# Side-chain swaps in a minibinder against GreA

The target was transcription elongation factor GreA from Chloroflexota.

Target sequence, possibly a single domain: MLNNSNKYMTQEGRKNLEDELFLLENNMRKMVAEAISNASETGGILENAEYESAKNEQSFLEGRISEIKQILSTLSAVPVNQSNKKDRKSVEFGSTITLKPQSNKNSRKTYQLVSSAEANPAQGLISVESPVGKAALGKMVGDEITVNTPSGESKFNIVKIKQT

Starting minibinder: MIKYKVKKIYSYKVLNNTAYFLLRLKGDDGFLYISILRIVLDKNGKQTEKAARFKKKDFSKKNFLKKLKKDPKFNSKKDKKIIKKLVKKLN

The two are predicted to dock like this:
């Protein structure tokens, strides 16, 4: 954003798109689905118009969601700070990391590695002793980590590391 | 407590972490409502929702906007501008 908006996105711009995506996927999608489901309650010509209106909103919604996902996927593949640093950052205690599941390119998870006493997964604070924490320690941007969970084995790529 | 079903999305605006929706709702009390709904995400991803609902049979654009001006949930300049634009899109 600073010098050439065609090459990358600012951190603020990225957050704004991520917030929009969340609102569209978790709030608007549900309301559109509800409107489609409820369009048949009364029947008749008016309810057909309501159904078509709701289907049009669904089409627009899904188009915008797809557009945002593509933008976020494209720009997250080129971290600006990594390519020009003399020293490579590795994951340490206190680091904030962003993980990209290999099975789902459209999701991102951001965690800070903290002590077990400080852990609060709902707030993005995970223990360095957790499966994710253990797998991530010492890794660098671009590295793959494999995490064994009760639900099975999961593979992630580290796409960002911020040292605090 | 009245449960509401979404019948129609009249208009909406998403700006960064905030979404505004102008909706037609059906209550389980049998009435149709026009509702403004604002959803705000905080930095932890938690949603805060505020709503104002009016029975459709008593609705006019002027009454709706007048009552919202006095509603402390929606009395900011930003809220008023966006809501006015959304209400102008009603048929």
């Amino acid at each position: 954003m600073l010098n050439n908006s065609n090459k990358y996105m600012t951190q603020e711009g990225r957050k704004n798109l991520e917030d929009e995506l969340f609102l569209l996927e978790n709030n608007m999608r549900k309301m559109v689905a509800e409107a489609i489901s409820n369009a048949s309650e009364t029947g008749g010509i008016l309810e057909n118009a309501e159904y078509e209106s709701a289907k049009n909103e669904q089409s627009f919604l899904e188009g915008r969601i797809s557009e945002i996902k593509q933008i976020l996927s494209t720009l997250s593949a080129v971290p600006v700070n990594q390519s020009n640093k003399k020293d490579r950052k590795s994951v340490e205690f206190g680091s904030t990391i962003t993980l990209k599941p290999q099975s789902n390119k459209n999701s991102r998870k951001t965690y800070q590695l903290v002590s077990s006493a400080e852990a609060n997964p709902a707030q993005g604070l995970i223990s360095v002793e957790s499966p994710v924490g253990k797998a991530a320690l010492g890794k660098m941007v671009g590295d793959e980590i494999t995490v064994n969970t009760p639900s099975g084995e999961s593979k992630f790529n580290i796409v960002k590391i911020k040292q605090t | 407590m009245i449960k509401y079903k979404v019948k129609k999305i009249y208009s909406y605006k998403v700006l960064n972490n905030t979404a505004y929706f102008l909706l037609r709702l059906k209550g389980d009390d049998g009435f149709l409502y026009i509702s403004i709904l604002r959803i705000v995400l905080d930095k932890n991803g938690k949603q805060t929702e505020k709503a104002a609902r009016f029975k459709k049979k008593d609705f006019s654009k002027k009454n709706f906007l007048k009552k919202l001006k006095k509603d402390p949930k929606f009395n900011s300049k930003k809220d008023k501008k966006i809501i006015k634009k959304l209400v102008k899109k009603l048929n």

All structures and binding outcomes here were computed, not measured.

## 1. M1S + V14I + N17G

With M1S + V14I + N17G, computed binding fell far below that of the starting design, the first reference. Binder V14, on strand 1, had rested against target E20, and loop residue N17 against target D19, while M1 had no stable partner. The variant could not be placed reliably, leaving the responsible swap unknown.

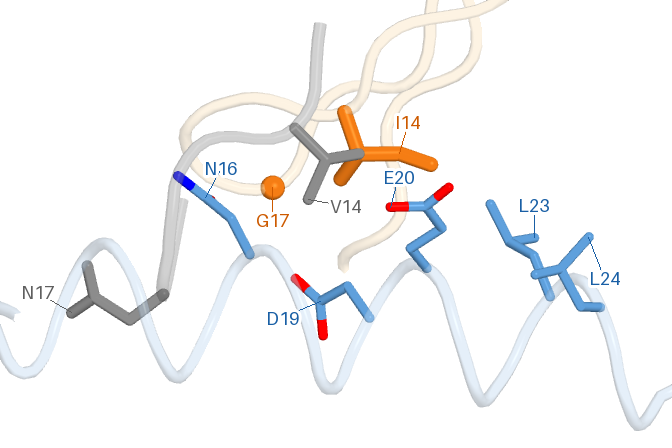
V14I and N17G near target D19, E20 and L23, with old side chains gray, new ones orange and target residues blue. Here and below, any dashes link polar atoms that lie close in one sampled model; the description keeps to bonds found in a majority of the models.

## 2. K5R + A19E + I39V

K5R + A19E + I39V was computed to be strongly unfavorable. Binder A19 (strand 2) and I39 (strand 3) had both met target L23, whereas K5 only grazed the target. No dependable complex emerged. A charged glutamate beside that leucine was plausibly costly, as was shortening the isoleucine.

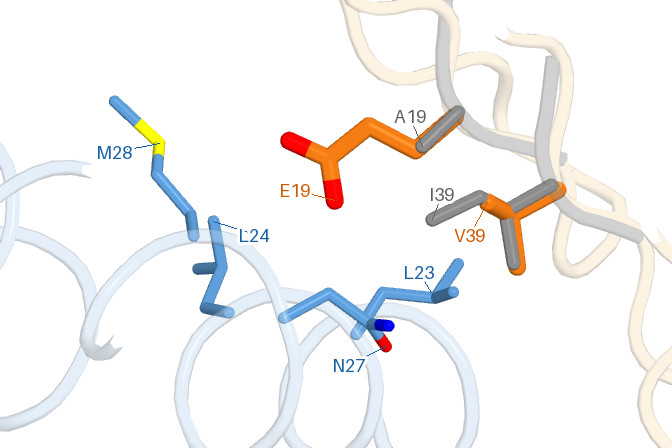
I39V and A19E, overlaid on the reference pose, near target L23 and N27.

## 3. V6I + N16I + I39M

V6I + N16I + I39M was expected to reduce affinity greatly. Binder V6, on strand 1, had nestled against target M31 and E34, its backbone hydrogen-bonded to E34 and N38. Binder N16 had hydrogen-bonded to the target's own N16. The new binding mode was uncertain, but crowding at position 6 or loss of the loop's polar amide could have contributed.

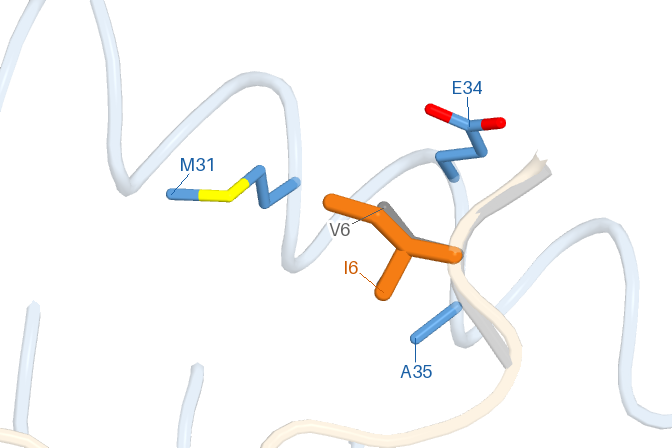
V6I, overlaid on the reference pose, near target M31, E34 and A35.

## 4. N17R + F21A + L41Y

Computed binding dropped steeply with N17R + F21A + L41Y, and no trustworthy arrangement was found. Binder F21, on strand 2, had covered target M28 and M31, while L41, on strand 3, met target D19, F22 and L23. Aromatic rings pair well with methionine, so alanine probably left a gap, though the other swaps may have shared the blame.

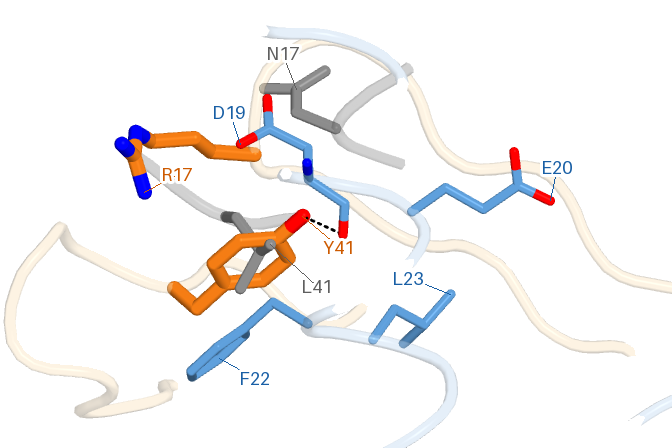
L41Y and N17R near target D19, E20, F22 and L23.

## 5. K5Q + V6M + K7R

The strand 1 swaps K5Q + V6M + K7R were computed to be highly unfavorable. Binder K7 had lain against target N38, beside the backbone hydrogen bonds of V6. A longer side chain at position 6 may have pushed the strand away from the target helix, but the model was too uncertain to show this.

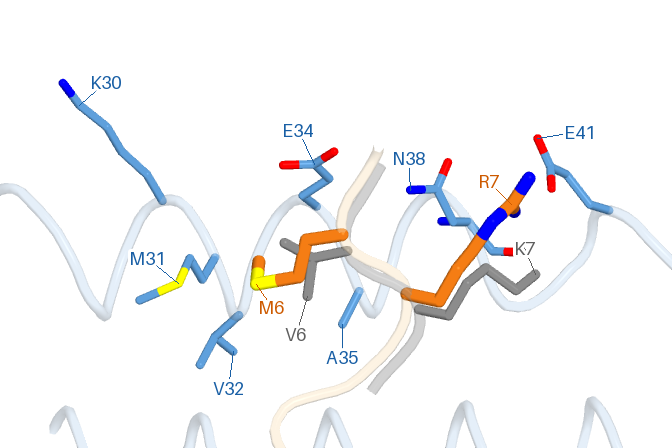
V6M and K7R, overlaid on the reference pose, near target M31, E34 and N38.

## 6. V6L + K7L + L23F

V6L + K7L + L23F sent computed binding sharply down. Binder V6 and L23 (strand 2) had both touched target M31, and K7 had touched target N38. The variant lacked a well-defined placement. Larger hydrophobic groups may have overfilled the space around the methionine.

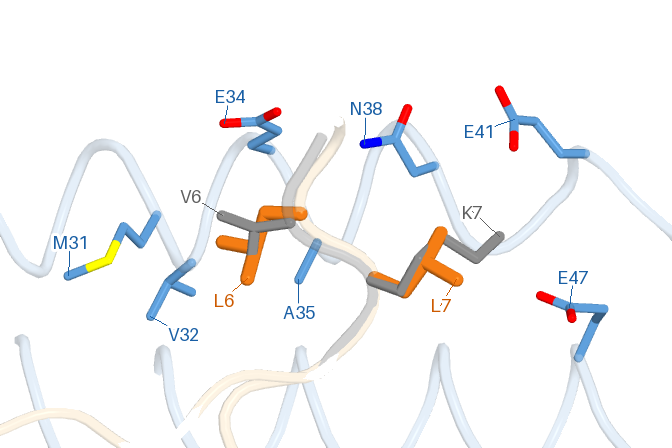
V6L and K7L, overlaid on the reference pose, near target M31, E34 and N38.

## 7. V14I + L37Q + K43D

V14I + L37Q + K43D was expected to enhance affinity and became the reference. Binder I14 kept the contact with target E20 and, with its extra methyl group, also reached target L23 and L24. In a binder loop, D43 formed a salt bridge with target K15, where lysine had found no lasting partner. Binder Q37, like the leucine before it, only brushed target M31, and binder F21 gained contact with target N27.

Fuller hydrophobic packing and charge pairing both plausibly helped, though neither was isolated. The result also suggested that V14I alone did not explain variant 1.

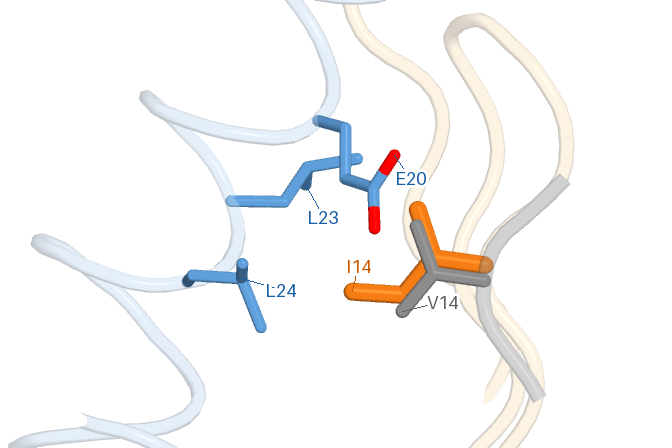
V14I near target E20, L23 and L24.

## 8. Y4K + V6Y + T18V

Y4K + V6Y + T18V was computed to be very unfavorable against the new reference. Binder Y6 lost valine's contacts with target M31 and E34, and a backbone hydrogen bond to target N38 now came from position 4 instead of 6. Binder V18 stayed marginal.

Elsewhere, binder K7 moved from target N38 to M31 and a salt bridge with E34, and binder N16 gained a backbone hydrogen bond to target E20. However, binder F21 lost target N27, and I39 lost target L23. The bulky tyrosine may have displaced the sheet at a cost the new bonds could not repay.

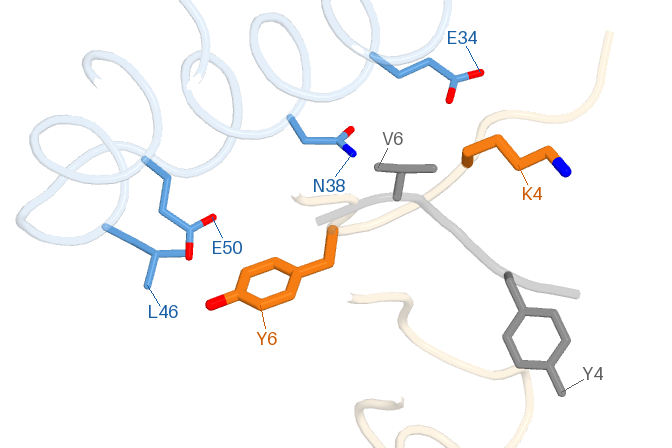
V6Y and Y4K near target E34 and N38, with the old binder overlaid on the new pose.

## 9. S11A + N44D + R53Y

Computed binding went up with S11A + N44D + R53Y, which was carried forward as the reference. Binder positions 11 (strand 1), 44 (loop) and 53 (strand 4) made no persistent target contact before or after, so the contacts did not explain the gain.

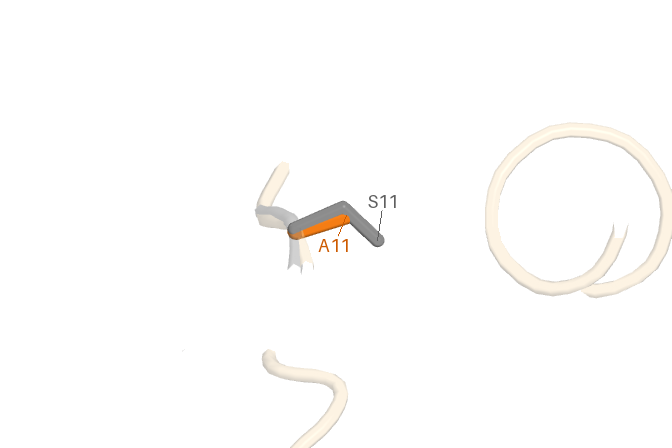
S11A, with no target residue close enough to draw.

## 10. K5R + L41W + Q47K

K5R + L41W + Q47K was expected to reduce affinity severely. Binder K5 had leaned on target N38, while L41 and Q47 (strand 4) both met target F22. No convincing complex was predicted. A large indole and a new charge may have fitted poorly around that phenylalanine.

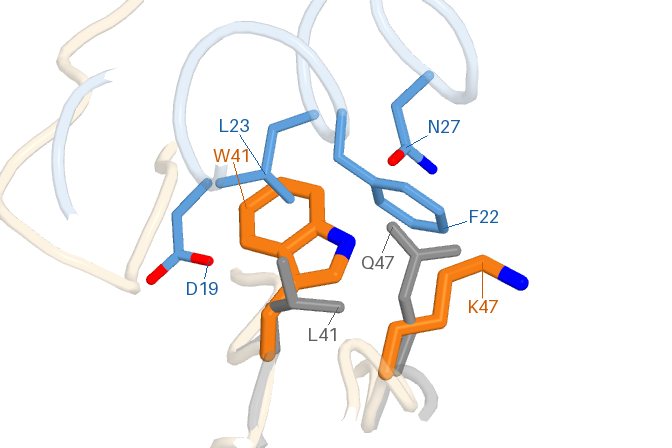
L41W and Q47K, overlaid on the reference pose, near target D19 and F22.

## 11. Y4R + K8E + I39L

A large fall in computed binding followed Y4R + K8E + I39L. Binder L39 kept target N27 but lost target L23. Position 4 gave up a glancing contact with target E34, and position 8 still skimmed target A35 and S53. Isoleucine's branching may have suited the site better than leucine's, although these modest changes hardly explained so large a drop.

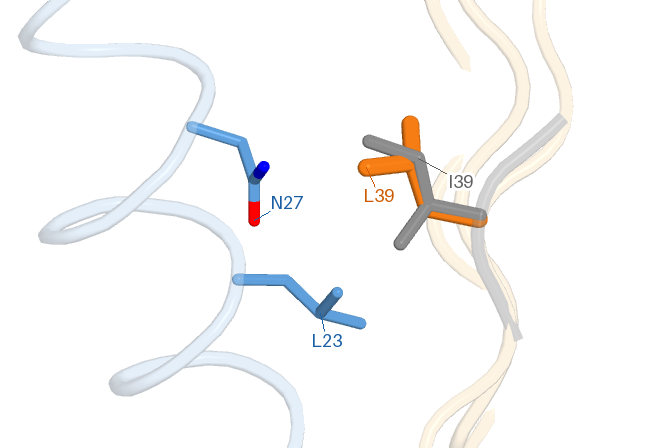
I39L near target L23 and N27.

## 12. Y12F + I14V + Q47E

Y12F + I14V + Q47E was computed to be strongly unfavorable. Binder F12, on strand 1, kept target M28 and added F60, while binder E47 kept target F22 and gained a hydrogen bond to N27. Binder V14, however, no longer reached target L23 and L24. This supported a role for isoleucine, without excluding a cost from the lost hydroxyl or added charge.

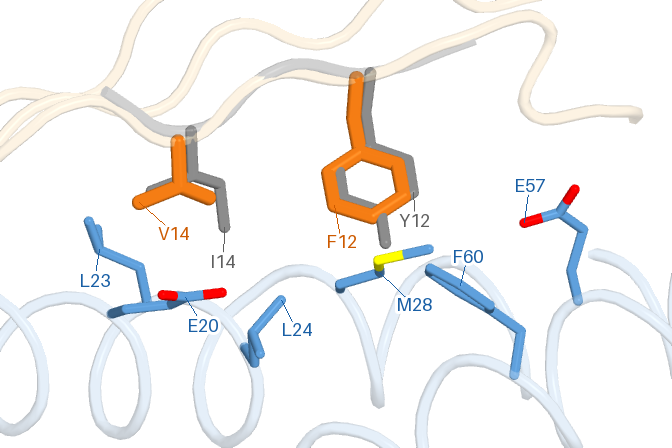
I14V and Y12F near target L23, L24, M28 and F60.

## 13. K8H + I9N + L41F

With K8H + I9N + L41F, computed binding went far down and the docking became uncertain. Binder I9, on strand 1, had sat among target M28, M31 and V32, a nonpolar patch ill suited to asparagine's amide. Binder K8 had been peripheral, but a ring at position 41, beside target D19 and F22, could also have hurt.

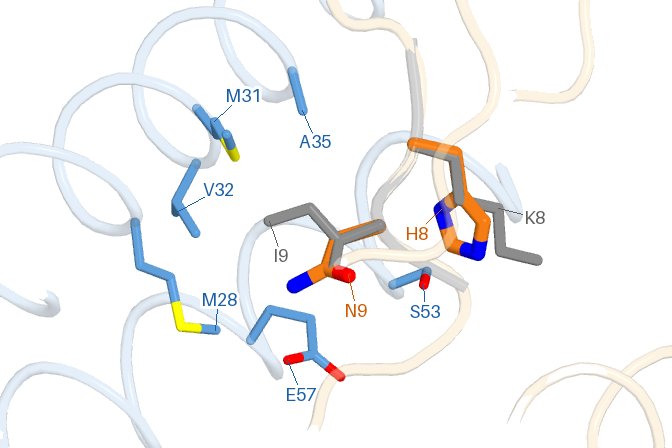
I9N and K8H, overlaid on the reference pose, near target M28, M31 and V32.

## 14. I14E + L23Y + L41F

I14E + L23Y + L41F was expected to reduce affinity greatly, and gave no reliable placement. Binder I14 had touched target E20, L23 and L24, so glutamate would likely have faced both a like charge and a greasy surface. The new rings may also have crowded target M31 and F22.

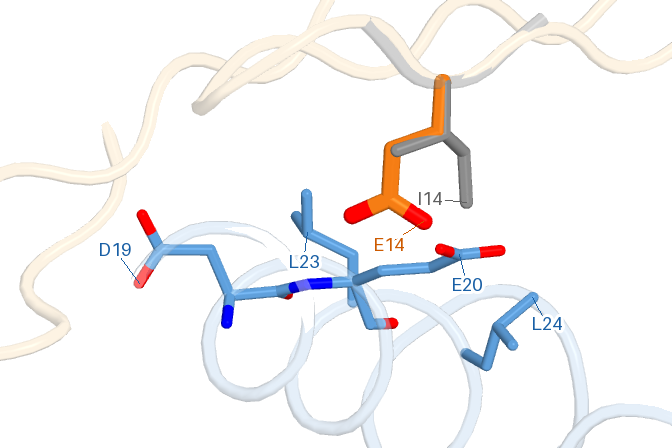
I14E, overlaid on the reference pose, near target E20, L23 and L24.

## 15. Y12V + I39V + D43K

Computed binding plunged with Y12V + I39V + D43K, leaving the complex unresolved. Binder Y12 had covered target M28, I39 had met target L23 and N27, and D43 had paired with target K15. The smaller side chains probably thinned the packing, and lysine could not have kept that salt bridge.

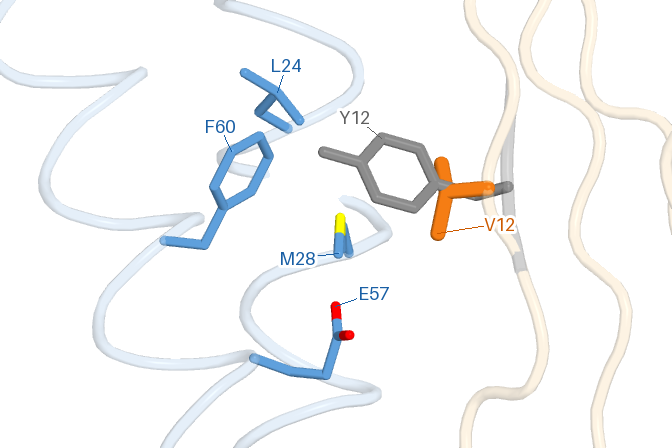
Y12V, overlaid on the reference pose, near target L24, M28 and F60.

## What the predictions favored

The best design was variant 9, carrying S11A + V14I + L37Q + K43D + N44D + R53Y. Its computed binding was far above that of the start, and its interface was confidently predicted.

Final sequence: MIKYKVKKIYAYKILNNTAYFLLRLKGDDGFLYISIQRIVLDDDGKQTEKAAYFKKKDFSKKNFLKKLKKDPKFNSKKDKKIIKKLVKKLN

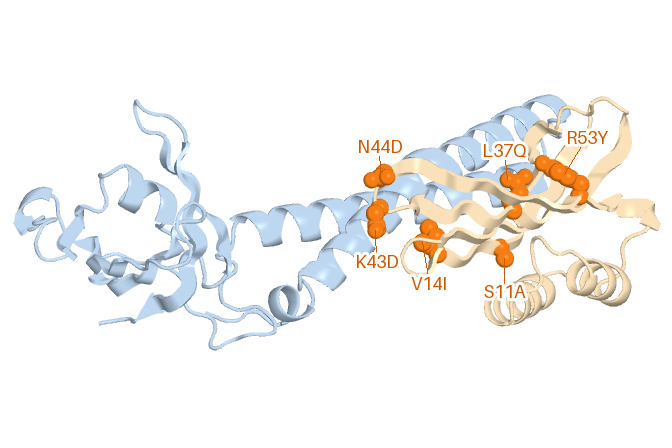
The final complex, with the target pale blue, the binder pale orange and side chains that differ from the start as orange spheres.

The predictions favored a sheet of closely fitted nonpolar side chains against the target's helical surface. Binder V6, I9, Y12, F21 and L23 covered the patch around target M28 and M31. Binder I14, A19, I39 and L41 covered the stretch from target F22 to L24. Polar contacts completed the fit, including backbone hydrogen bonds from binder V6, a hydrogen bond from binder N16, and salt bridges from binder R24 and D43 to target E50 and K15, respectively.

Because swaps always came in groups, preferences at single positions remained inferences. On the binder, the predictions favored compact valine at 6, isoleucine at 14 and 39, leucine at 41, aromatic rings at 12 and 21, and an acid at 43. They disfavored added bulk at 6, 23 and 41, and polar or charged side chains at 9, 14 and 19.